# Antibody replacements against an SOS cell division inhibitor

The target was the SOS cell division inhibitor of an unclassified Marinobacter, possibly a single domain of it.

Target sequence: MPLTLEKLDDLNDELRQALVAENWSGFSDLNSLIQPAVEGVMTSLRAGEVSPEAVQERLETLQSLCLEAQGGAERTREEARAALKDIQRNQQATRAYHNVQGGPAG

Starting Fv, numbered sequentially along each chain: VH: EVQLQQSGAELVRPGASVKLSCTTSGFIYDLHEIHWVKQRPEQGLEWIGRLKINKGEAKYDPKFQGKATITVDTSSNTAYLHLSSLTSEDTAVYYCDGGQLLYSMVYWGPGTSVTVSS VL: DIVMTQSPSSLTVTTGEKVTMTCKSSQSLYDDDFGRNFLTWYQQKPGQSPKLLIYWASNRYSGVPDRFTGSGSGTDFTLSISGVQAEDLAVYYCQNTVQPPLTFGAGTKLELK

Predicted starting complex, target first:
Amino acid sequence: MPLTLEKLDDLNDELRQALVAENWSGFSDLNSLIQPAVEGVMTSLRAGEVSPEAVQERLETLQSLCLEAQGGAERTREEARAALKDIQRNQQATRAYHNVQGGPAG
Amino acid sequence: EVQLQQSGAELVRPGASVKLSCTTSGFIYDLHEIHWVKQRPEQGLEWIGRLKINKGEAKYDPKFQGKATITVDTSSNTAYLHLSSLTSEDTAVYYCDGGQLLYSMVYWGPGTSVTVSS
Amino acid sequence: DIVMTQSPSSLTVTTGEKVTMTCKSSQSLYDDDFGRNFLTWYQQKPGQSPKLLIYWASNRYSGVPDRFTGSGSGTDFTLSISGVQAEDLAVYYCQNTVQPPLTFGAGTKLELK
């Protein structure tokens, strides 16, 4: 297997590992390697050193991982919003309880 | 977070072999690679080799060719380091390490002490 | 094999001082395909396993304090600690992570007065 494809496979494997571990800072750092890695494999493709099918397969994997990470980050943000809403509702109920029973202490 | 557990201390005689184990707290496929590192008493770190989990491909420092063999049993989430023909120079702590971030050793086991004495 | 040379072999400092240690490689650690220097730093406190500190020459691993700074490129790399603290007592290792064998430097031992 050509070295440039092997390195792209390593990158894809590492991105998936970061995604599964929910290591978003690690994923972001690995994401920064995507552009140079793609440029490298496209150079090999233009030189006829790798097949278009092999390149396409790996680019599709890369795209799928990035989309999955984007969805996962959104779900985490939604979970935080839900927790915040629960906290705010309990804070509002607590304030209403204080207002009914004692009002502002002077 | 991945945690690595290593087998207990070994006291062995010269010429014997030993097989050290390293078990992940989760699925071993959560790691890209397993590395093994040797640290002799009051000395630095020596990279022994690594195995790419998905491919079963191992590479070794030439100094450990014929001395060390790295294997993995994915069904038990356990990696192994086999050391053969032990001598006093093999007395060391052996760490297993989970590889991430394109070849960095991110997760370190607690180490297994091997003592080779007559 | 890429030879990794660390200096100094040891340092003795007081808390609050800035320390700098170097790591030199016999070959470039720059990877053309990823556009990064694959030089990794580890910290090993007494009686503990090593821990990842810096990857790709300058990236701090999660949880590593910002007083640790990795820099350099090619064959010359530096780890700096601004405002050394008592908990930084350790041996620091650099490692070639660009190609096997993934060789380590001999380490720099940081001692506190």
């Amino acid at each position: 297997m050509p070295l440039t494809l092997e390195k792209l496979d390593d990158l894809n494997d590492e991105l998936r590992q970061a995604l599964v571990a929910e290591n978003w800072s690690g994923f972001s750092d690995l994401n920064s390697l995507i552009q140079p890695a793609v440029e490298g494999v496209m150079t090999s493709l233009r030189a006829g050193e790798v097949s278009p099918e092999a390149v396409q397969e790996r680019l599709e994997t890369l795209q799928s991982l990035c989309l999955e990470a984007q969805g996962g980050a959104e779900r985490t943000r939604e979970e935080a919003r839900a927790a915040l809403k629960d906290i705010q509702r309990n804070q509002q109920a607590t304030r209403a309880y204080h207002n009914v029973q004692g009002g502002p202490a002077g | 977070e991945v945690q690595l557990q290593q087998s207990g201390a070994e006291l062995v005689r010269p010429g014997a072999s030993v097989k050290l184990s390293c078990t992940t707290s989760g699925f071993i496929y959560d790691l890209h690679e397993i590395h093994w590192v040797k640290q002799r008493p009051e000395q630095g770190l020596e990279w022994i080799g690594r195995l790419k989990i998905n491919k079963g491909e191992a590479k070794y420092d030439p100094k450990f060719q014929g001395k060390a063999t790295i294997t993995v049993d994915t069904s038990s989430n356990t990696a192994y380091l086999h050391l053969s023909s032990l001598t006093s120079e093999d007395t060391a702590v052996y760490y297993c390490d989970g590889g991430q971030l394109l070849y960095s050793m991110v997760y370190w086991g607690p180490g297994t002490s091997v003592t080779v004495s007559s | 094999d890429i030879v990794m040379t660390q200096s100094p072999s040891s340092l003795t400092v007081t808390t609050g001082e800035k320390v700098t240690m170097t790591c030199k490689s016999s070959q470039s650690l720059y990877d053309d395909d990823f556009g990064r220097n694959f030089l990794t730093w580890y910290q090993q406190k007494p009686g503990q396993s090593p821990k990842l500190l810096i990857y790709w020459a300058s990236n701090r691993y999660s949880g590593v304090p910002d007083r640790f700074t990795g820099s350099g490129s090619g064959t010359d790399f530096t780890l700096s600690i601004s405002g050394v603290q008592a908990e930084d007592l350790a041996v620091y290792y650099c490692q070639n992570t660009v190609q096997p064998p993934l060789t380590f430097g001999a380490g720099t031992k940081l001692e506190l007065k």

Every structure and outcome here was computed, and none was measured in an assay.

## CDR-L1, the VL framework and CDR-H2

It seemed that VL p.Asp33Leu/p.Tyr55Val, placed in the starting design, favored predicted binding. In CDR-L1, VL Asp33 had formed a salt bridge with target Lys7 and a backbone hydrogen bond with Ala37. Leucine instead packed against target Thr4, Lys7, Ala37, Gly40 and Val41, a largely nonpolar patch that plausibly suited it. Framework VL Val55 gave up tyrosine's hydrogen bond to target Asp29. This mutant became the parent, the best design so far.

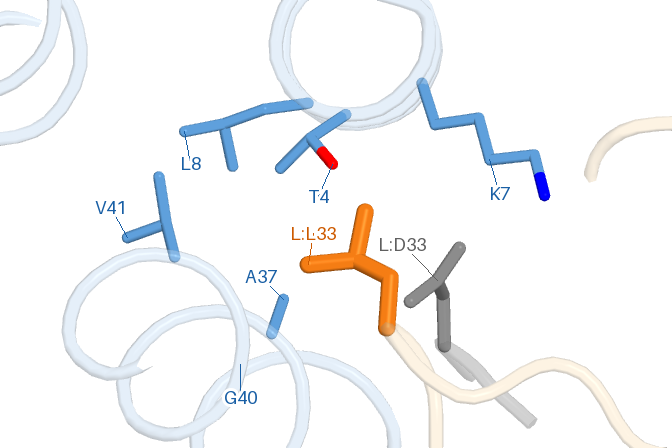
VL p.Asp33Leu near target Thr4, Lys7, Ala37 and Val41, with the old side chain gray, the new one orange and target residues blue. The close-ups each come from a single predicted structure, whose polar contacts are dashed; the discussion ignores those that don't recur across predictions.

After VH p.Asn54Phe and VL p.Gln99Lys, predicted affinity was much lower. In CDR-H2, VH Phe54 traded a hydrogen bond to target Asp13 for packing on Gln17, perhaps leaving the acid short of a polar partner. VL position 99, in CDR-L3, made no lasting contact in either form.

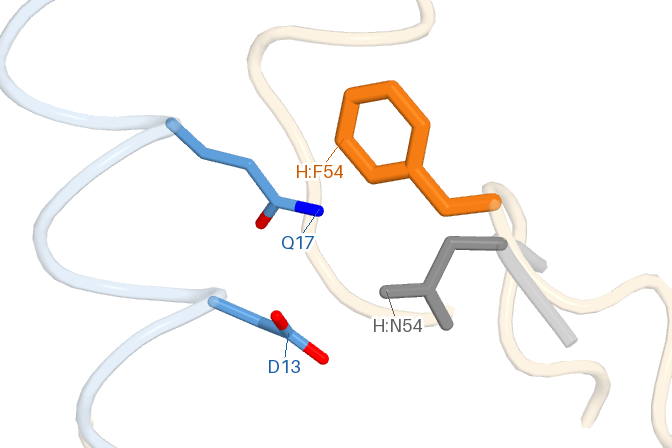
VH p.Asn54Phe with target Asp13 and Gln17.

VL p.Asp31Asn/p.Leu33Phe yielded a looser predicted binder than the parent. VL Phe33 covered much the same patch as leucine, but neutral VL Asn31 lost the salt bridge to target Lys7 and hardly reached it. The missing charge was the likelier cause.

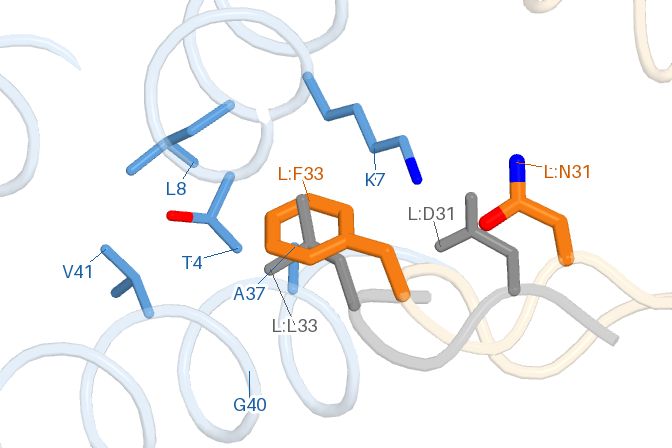
VL p.Asp31Asn/p.Leu33Phe with target Thr4, Lys7, Leu8, Ala37, Gly40 and Val41.

## CDR-H1, CDR-H3 and the CDR-L1 tip

Next came VH p.Tyr29Ala/p.Leu31Tyr with VL p.Leu33Val. Relative to the parent, predicted affinity was raised. In CDR-H1, VH Ala29 shed a marginal contact with target Gln17, while VH Tyr31 packed against that residue, which leucine had only grazed. Neighboring VH Asp30 and His32 gained packing on target Val20 and Asp13, respectively. VL Val33 retained only target Lys7, so the gain may have come from CDR-H1. All three replacements were carried forward.

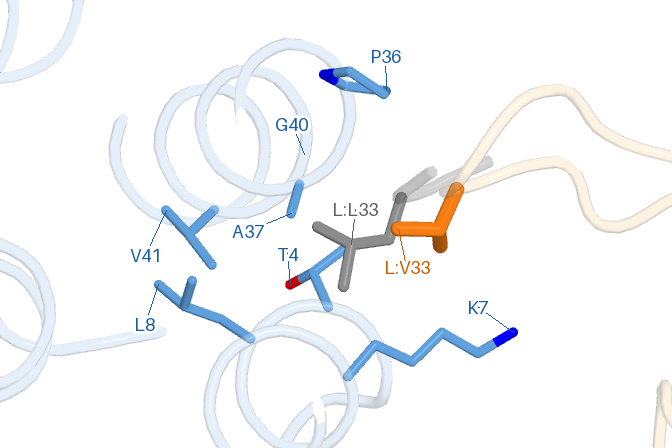
VL p.Leu33Val with target Thr4, Lys7, Ala37 and nearby residues.

Taken as a set, VH p.Asp30Ser/p.Gly99Tyr and VL p.Val33Phe appeared roughly neutral for predicted binding. In CDR-H3, VH Tyr99 packed on target Gln17 and Asn23 and hydrogen-bonded to the latter, while VL Phe33 refilled the nonpolar patch. However, VH Ser30 lost packing on target Val20, and VH Tyr31 on Gln17. Gains and losses may have canceled, and the parent stayed.

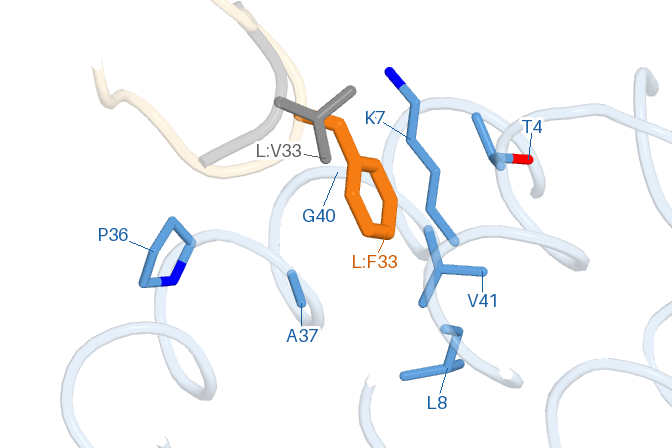
VL p.Val33Phe with target Thr4, Lys7, Ala37, Gly40 and Val41.

VH p.Asp30Ser/p.Gly99Val made the antibody bind far worse in the model. VH Ser30 again let go of target Val20, and VH Val99 lost even glycine's faint contact with Gln17. VH Tyr31 stopped packing on target Gln17, and VH His32 lost its hydrogen bond to Glu14. This time, little seemed to offset the losses.

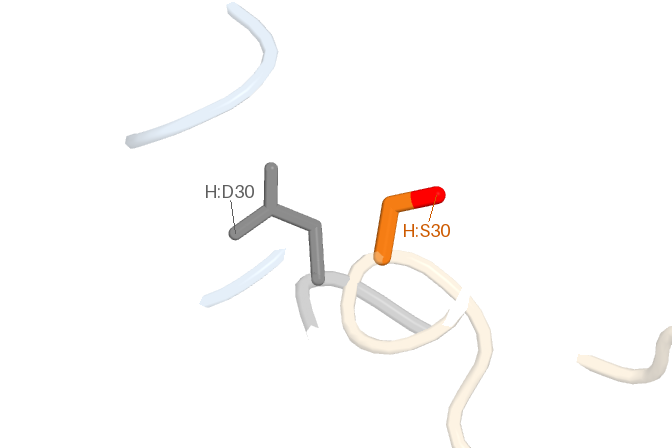
VH p.Asp30Ser, with the parent laid onto the new pose and no target residue close enough to draw.

VH p.Asp30Leu/p.Leu101Val with VL p.Tyr61Ala seemed unfavorable to predicted binding. VH Leu30 only brushed target Val20, where aspartate had packed. The shorter VH Val101 kept target Leu30 but lost Gly26, and in CDR-L2, VL Ala61 lost weak contacts with target Asn23 and Asp29. Each replacement thinned the interface.

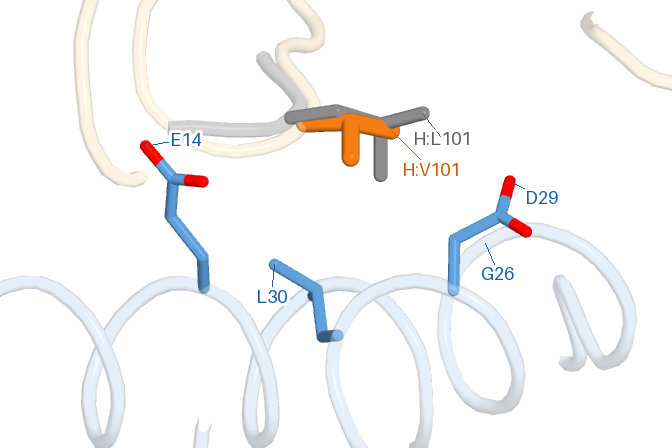
VH p.Leu101Val with target Glu14, Gly26, Asp29 and Leu30.

After VH p.Gln100Ala/p.Leu101Pro, computed affinity was lower. VH Ala100 packed on target Glu14, which glutamine had scarcely met, but VH Pro101 left target Gly26 and Leu30 for glancing contacts with Asp10 and Glu14. Proline restricts the backbone and lacks leucine's reach, either of which could have hurt.

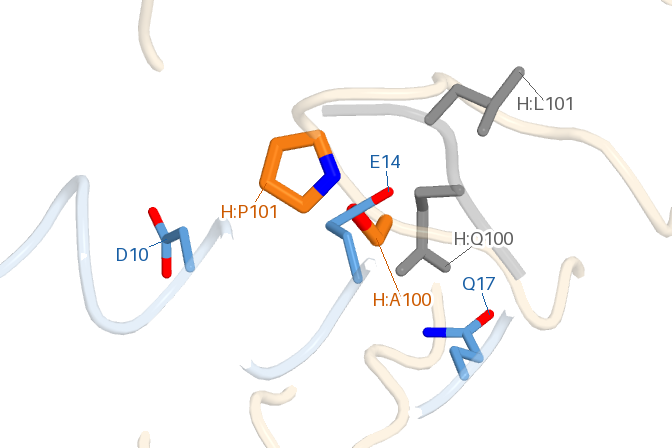
VH p.Gln100Ala/p.Leu101Pro with target Asp10, Glu14 and Gln17, the parent laid onto the new pose.

VH p.Tyr103Arg with VL p.Val33Ile yielded a tighter predicted binder. VL Ile33 extended valine's packing from target Lys7 to Leu3 and Thr4. Like the tyrosine before it, VH Arg103 only skimmed target Asp10 and Glu14, although its positive charge may have suited these acids at a distance. VH Gly99 and Gln100 also gained hydrogen bonds to target Gln17 and Glu14, respectively. Neither replacement could be credited alone, and both entered the parent.

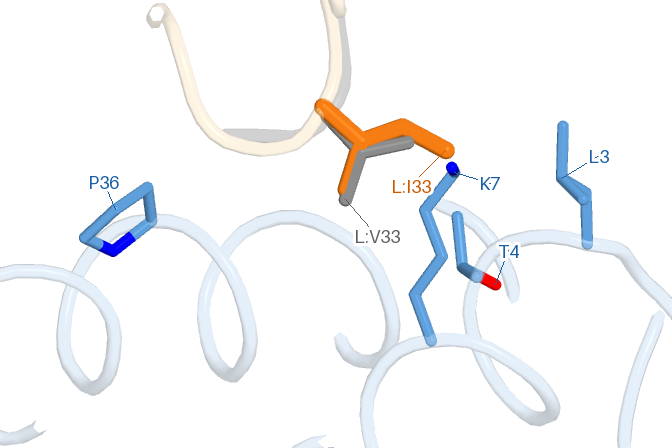
VL p.Val33Ile with target Leu3, Thr4, Lys7 and Pro36.

The next mutant carried VH p.Tyr31Ile/p.Gly99Tyr. Relative to the parent, predicted affinity was sharply lowered. VH Tyr31 had packed on target Gln17, and the VH Gly99 backbone had hydrogen-bonded to it. The mutant could not be placed reliably on the target, so its contacts offered no explanation. VH Tyr99 had been tolerated earlier in different company.

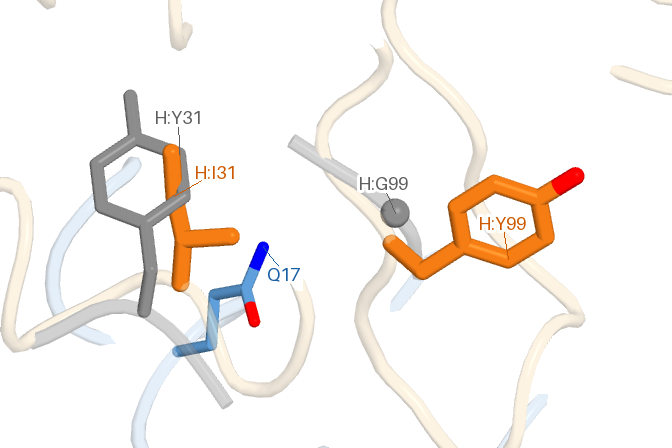
VH p.Tyr31Ile/p.Gly99Tyr near target Gln17, with the mutant laid onto the parent's pose.

## The VL loops and VH sites near target Asp10 and Gln17

Taken together, VL p.Asp31Ile/p.Ile33Val appeared strongly to disfavor predicted binding. VL Ile31 could not form the salt bridge to target Lys7, and VL Val33 lost target Leu3. Backbone bonds from VH Gly98 and Gly99 to target Gln17 also vanished. Valine had served in an earlier parent, so suspicion again fell on removing VL Asp31.

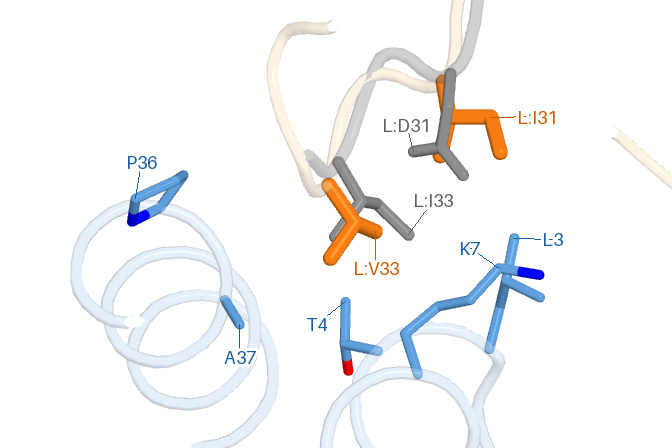
VL p.Asp31Ile/p.Ile33Val with target Leu3, Thr4, Lys7, Pro36 and Ala37.

VL p.Arg36Ser/p.Tyr61Thr made the modeled antibody bind worse. In CDR-L1, VL Arg36 had hydrogen-bonded to the side chain and backbone of target Ser32 and packed on target Leu33; serine kept just a trace of that packing. VL Thr61 lost tyrosine's hydrogen bond to target Asn23. Both new residues were polar but probably too short.

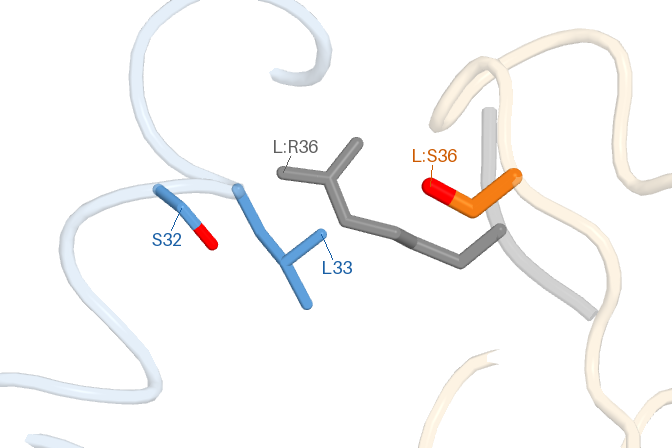
VL p.Arg36Ser with target Ser32 and Leu33.

It seemed that VH p.Lys52Glu/p.Gly98Glu was unfavorable to predicted binding. The charge reversal in CDR-H2 removed VH Lys52's salt bridge to target Asp10, although VH Lys55 took up that role. VH Glu98 still hydrogen-bonded to target Gln17, as glycine's backbone had, but VH His32 lost its hold on target Asp10. Two added acids probably suited this acidic face poorly.

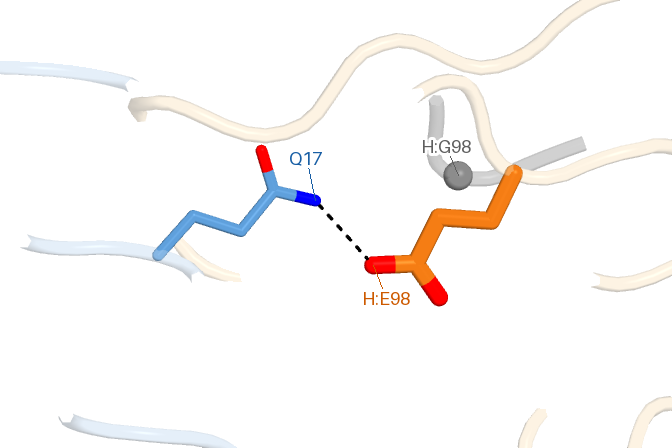
VH p.Gly98Glu with target Gln17.

After VH p.Ala29Phe and VL p.Tyr61His, predicted affinity was far lower. VL His61 lost the hydrogen bond to target Asn23 and merely grazed Asp29. VH position 29 had no stable target contact before or after, yet VH Asp30 and Tyr31 lost their packing on target Val20 and Gln17. The bulky ring may have shifted CDR-H1.

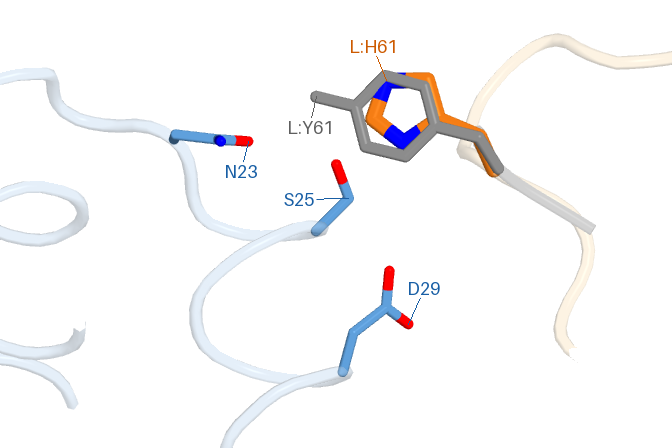
VL p.Tyr61His with target Asn23, Ser25 and Asp29.

## The VH loops around target Glu14

VH p.Tyr31Ile/p.His32Pro/p.Leu101Tyr yielded a looser binder in the prediction. VH Ile31 hardly reached target Gln17. VH Pro32 packed on target Glu14 and Gln17 but lost histidine's hydrogen bonds to Asp10, Glu14 and Gln17. VH Tyr101 kept its backbone bond to target Glu14, but exchanged packing on Gly26 and Leu30 for packing and a hydrogen bond at Asp29. That new bond apparently did not repay the losses.

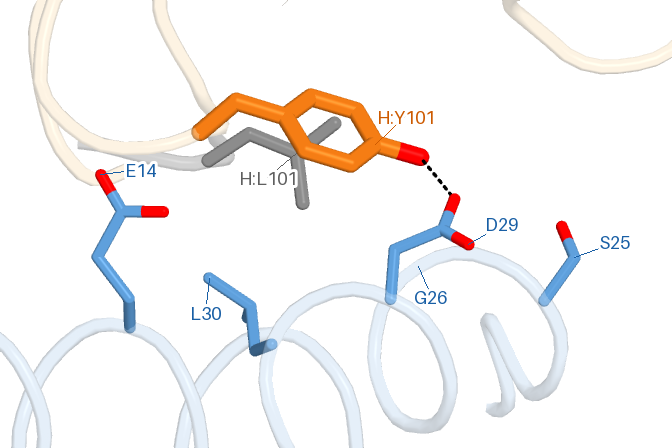
VH p.Leu101Tyr with target Glu14, Ser25, Gly26, Asp29 and Leu30.

Then came VH p.Tyr31Leu/p.Gln100Gly. Predicted affinity was neither clearly raised nor lowered, and the parent stayed. VH Leu31 preserved the packing on target Gln17. VH Gly100 gave up glutamine's hydrogen bonds to target Glu14 and Ala18 and its packing on Gln17 and Ala18. The contacts did not explain why this cost so little.

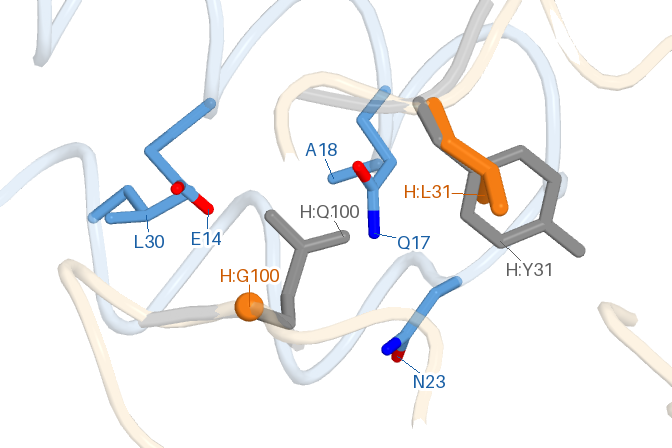
VH p.Tyr31Leu/p.Gln100Gly with target Glu14, Gln17, Ala18, Asn23 and Leu30.

As a pair, VH p.His32Leu/p.Gln100Ala appeared about neutral for predicted binding and was not retained. VH Leu32 replaced histidine's hydrogen bonds with packing on target Gln17, and VH Ala100 only brushed target Glu14 and Gln17. VH Lys52's salt bridge disappeared too. These polar contacts may have been worth less than they looked, since forming them means giving up bonds to water.

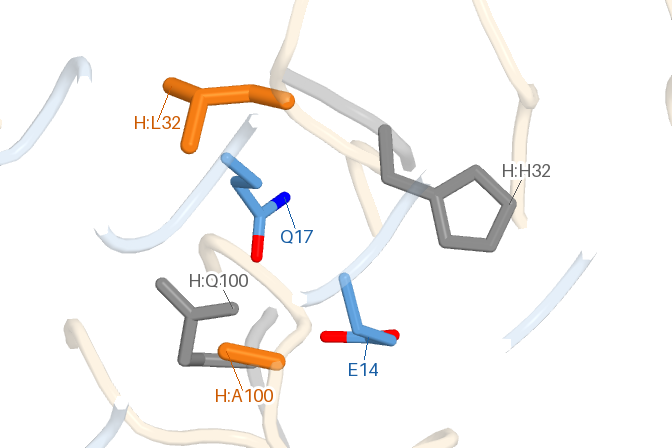
VH p.His32Leu/p.Gln100Ala with target Glu14 and Gln17, the parent laid onto the new pose.

## The interface as a whole

The best design carried VH p.Tyr29Ala/p.Leu31Tyr/p.Tyr103Arg and VL p.Asp33Ile/p.Tyr55Val. It was predicted to bind far better than the start, with a confidently modeled interface.

Final sequence: VH: EVQLQQSGAELVRPGASVKLSCTTSGFIADYHEIHWVKQRPEQGLEWIGRLKINKGEAKYDPKFQGKATITVDTSSNTAYLHLSSLTSEDTAVYYCDGGQLLRSMVYWGPGTSVTVSS VL: DIVMTQSPSSLTVTTGEKVTMTCKSSQSLYDDIFGRNFLTWYQQKPGQSPKLLIVWASNRYSGVPDRFTGSGSGTDFTLSISGVQAEDLAVYYCQNTVQPPLTFGAGTKLELK

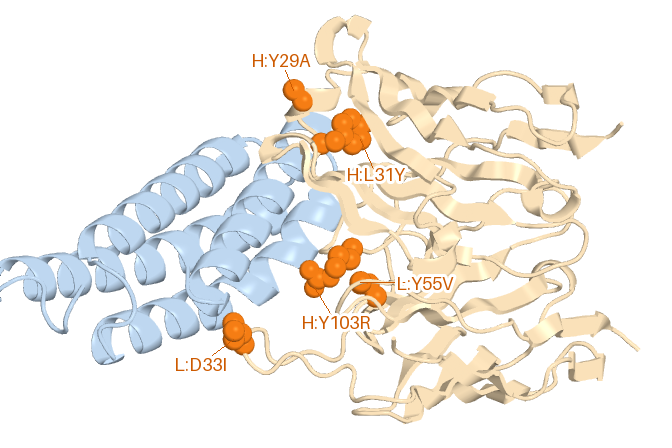
The whole final complex, with the target pale blue, the binder pale orange and side chains differing from the start as orange spheres.

Replacements always came in groups, so each preference was an inference. Around target Lys7, the predictions favored an acid at VL 31 beside a hydrophobic residue at VL 33, with isoleucine in the best design. Near target Ser32 and Leu33 they favored the long VL Arg36, and at target Asn23 the hydrogen bond from VL Tyr61. VL Phe34 and Trp56, never replaced, supplied aromatic packing on target Leu33.

On the VH side, the predictions favored a small residue at 29, tyrosine or leucine at 31 against target Gln17, and leucine at 101 against target Gly26 and Leu30. Glycines at VH 98 and 99 offered backbone bonds to target Gln17, while VH Lys52 and Arg103 placed positive charge near target Asp10 and Glu14. VH His32 and Gln100 were richly connected but replaceable.

The predictions argued against removing the charge at VL 31, shortening VL 36 or 61, putting proline in these VH loops, and adding acids opposite the target's acidic helix.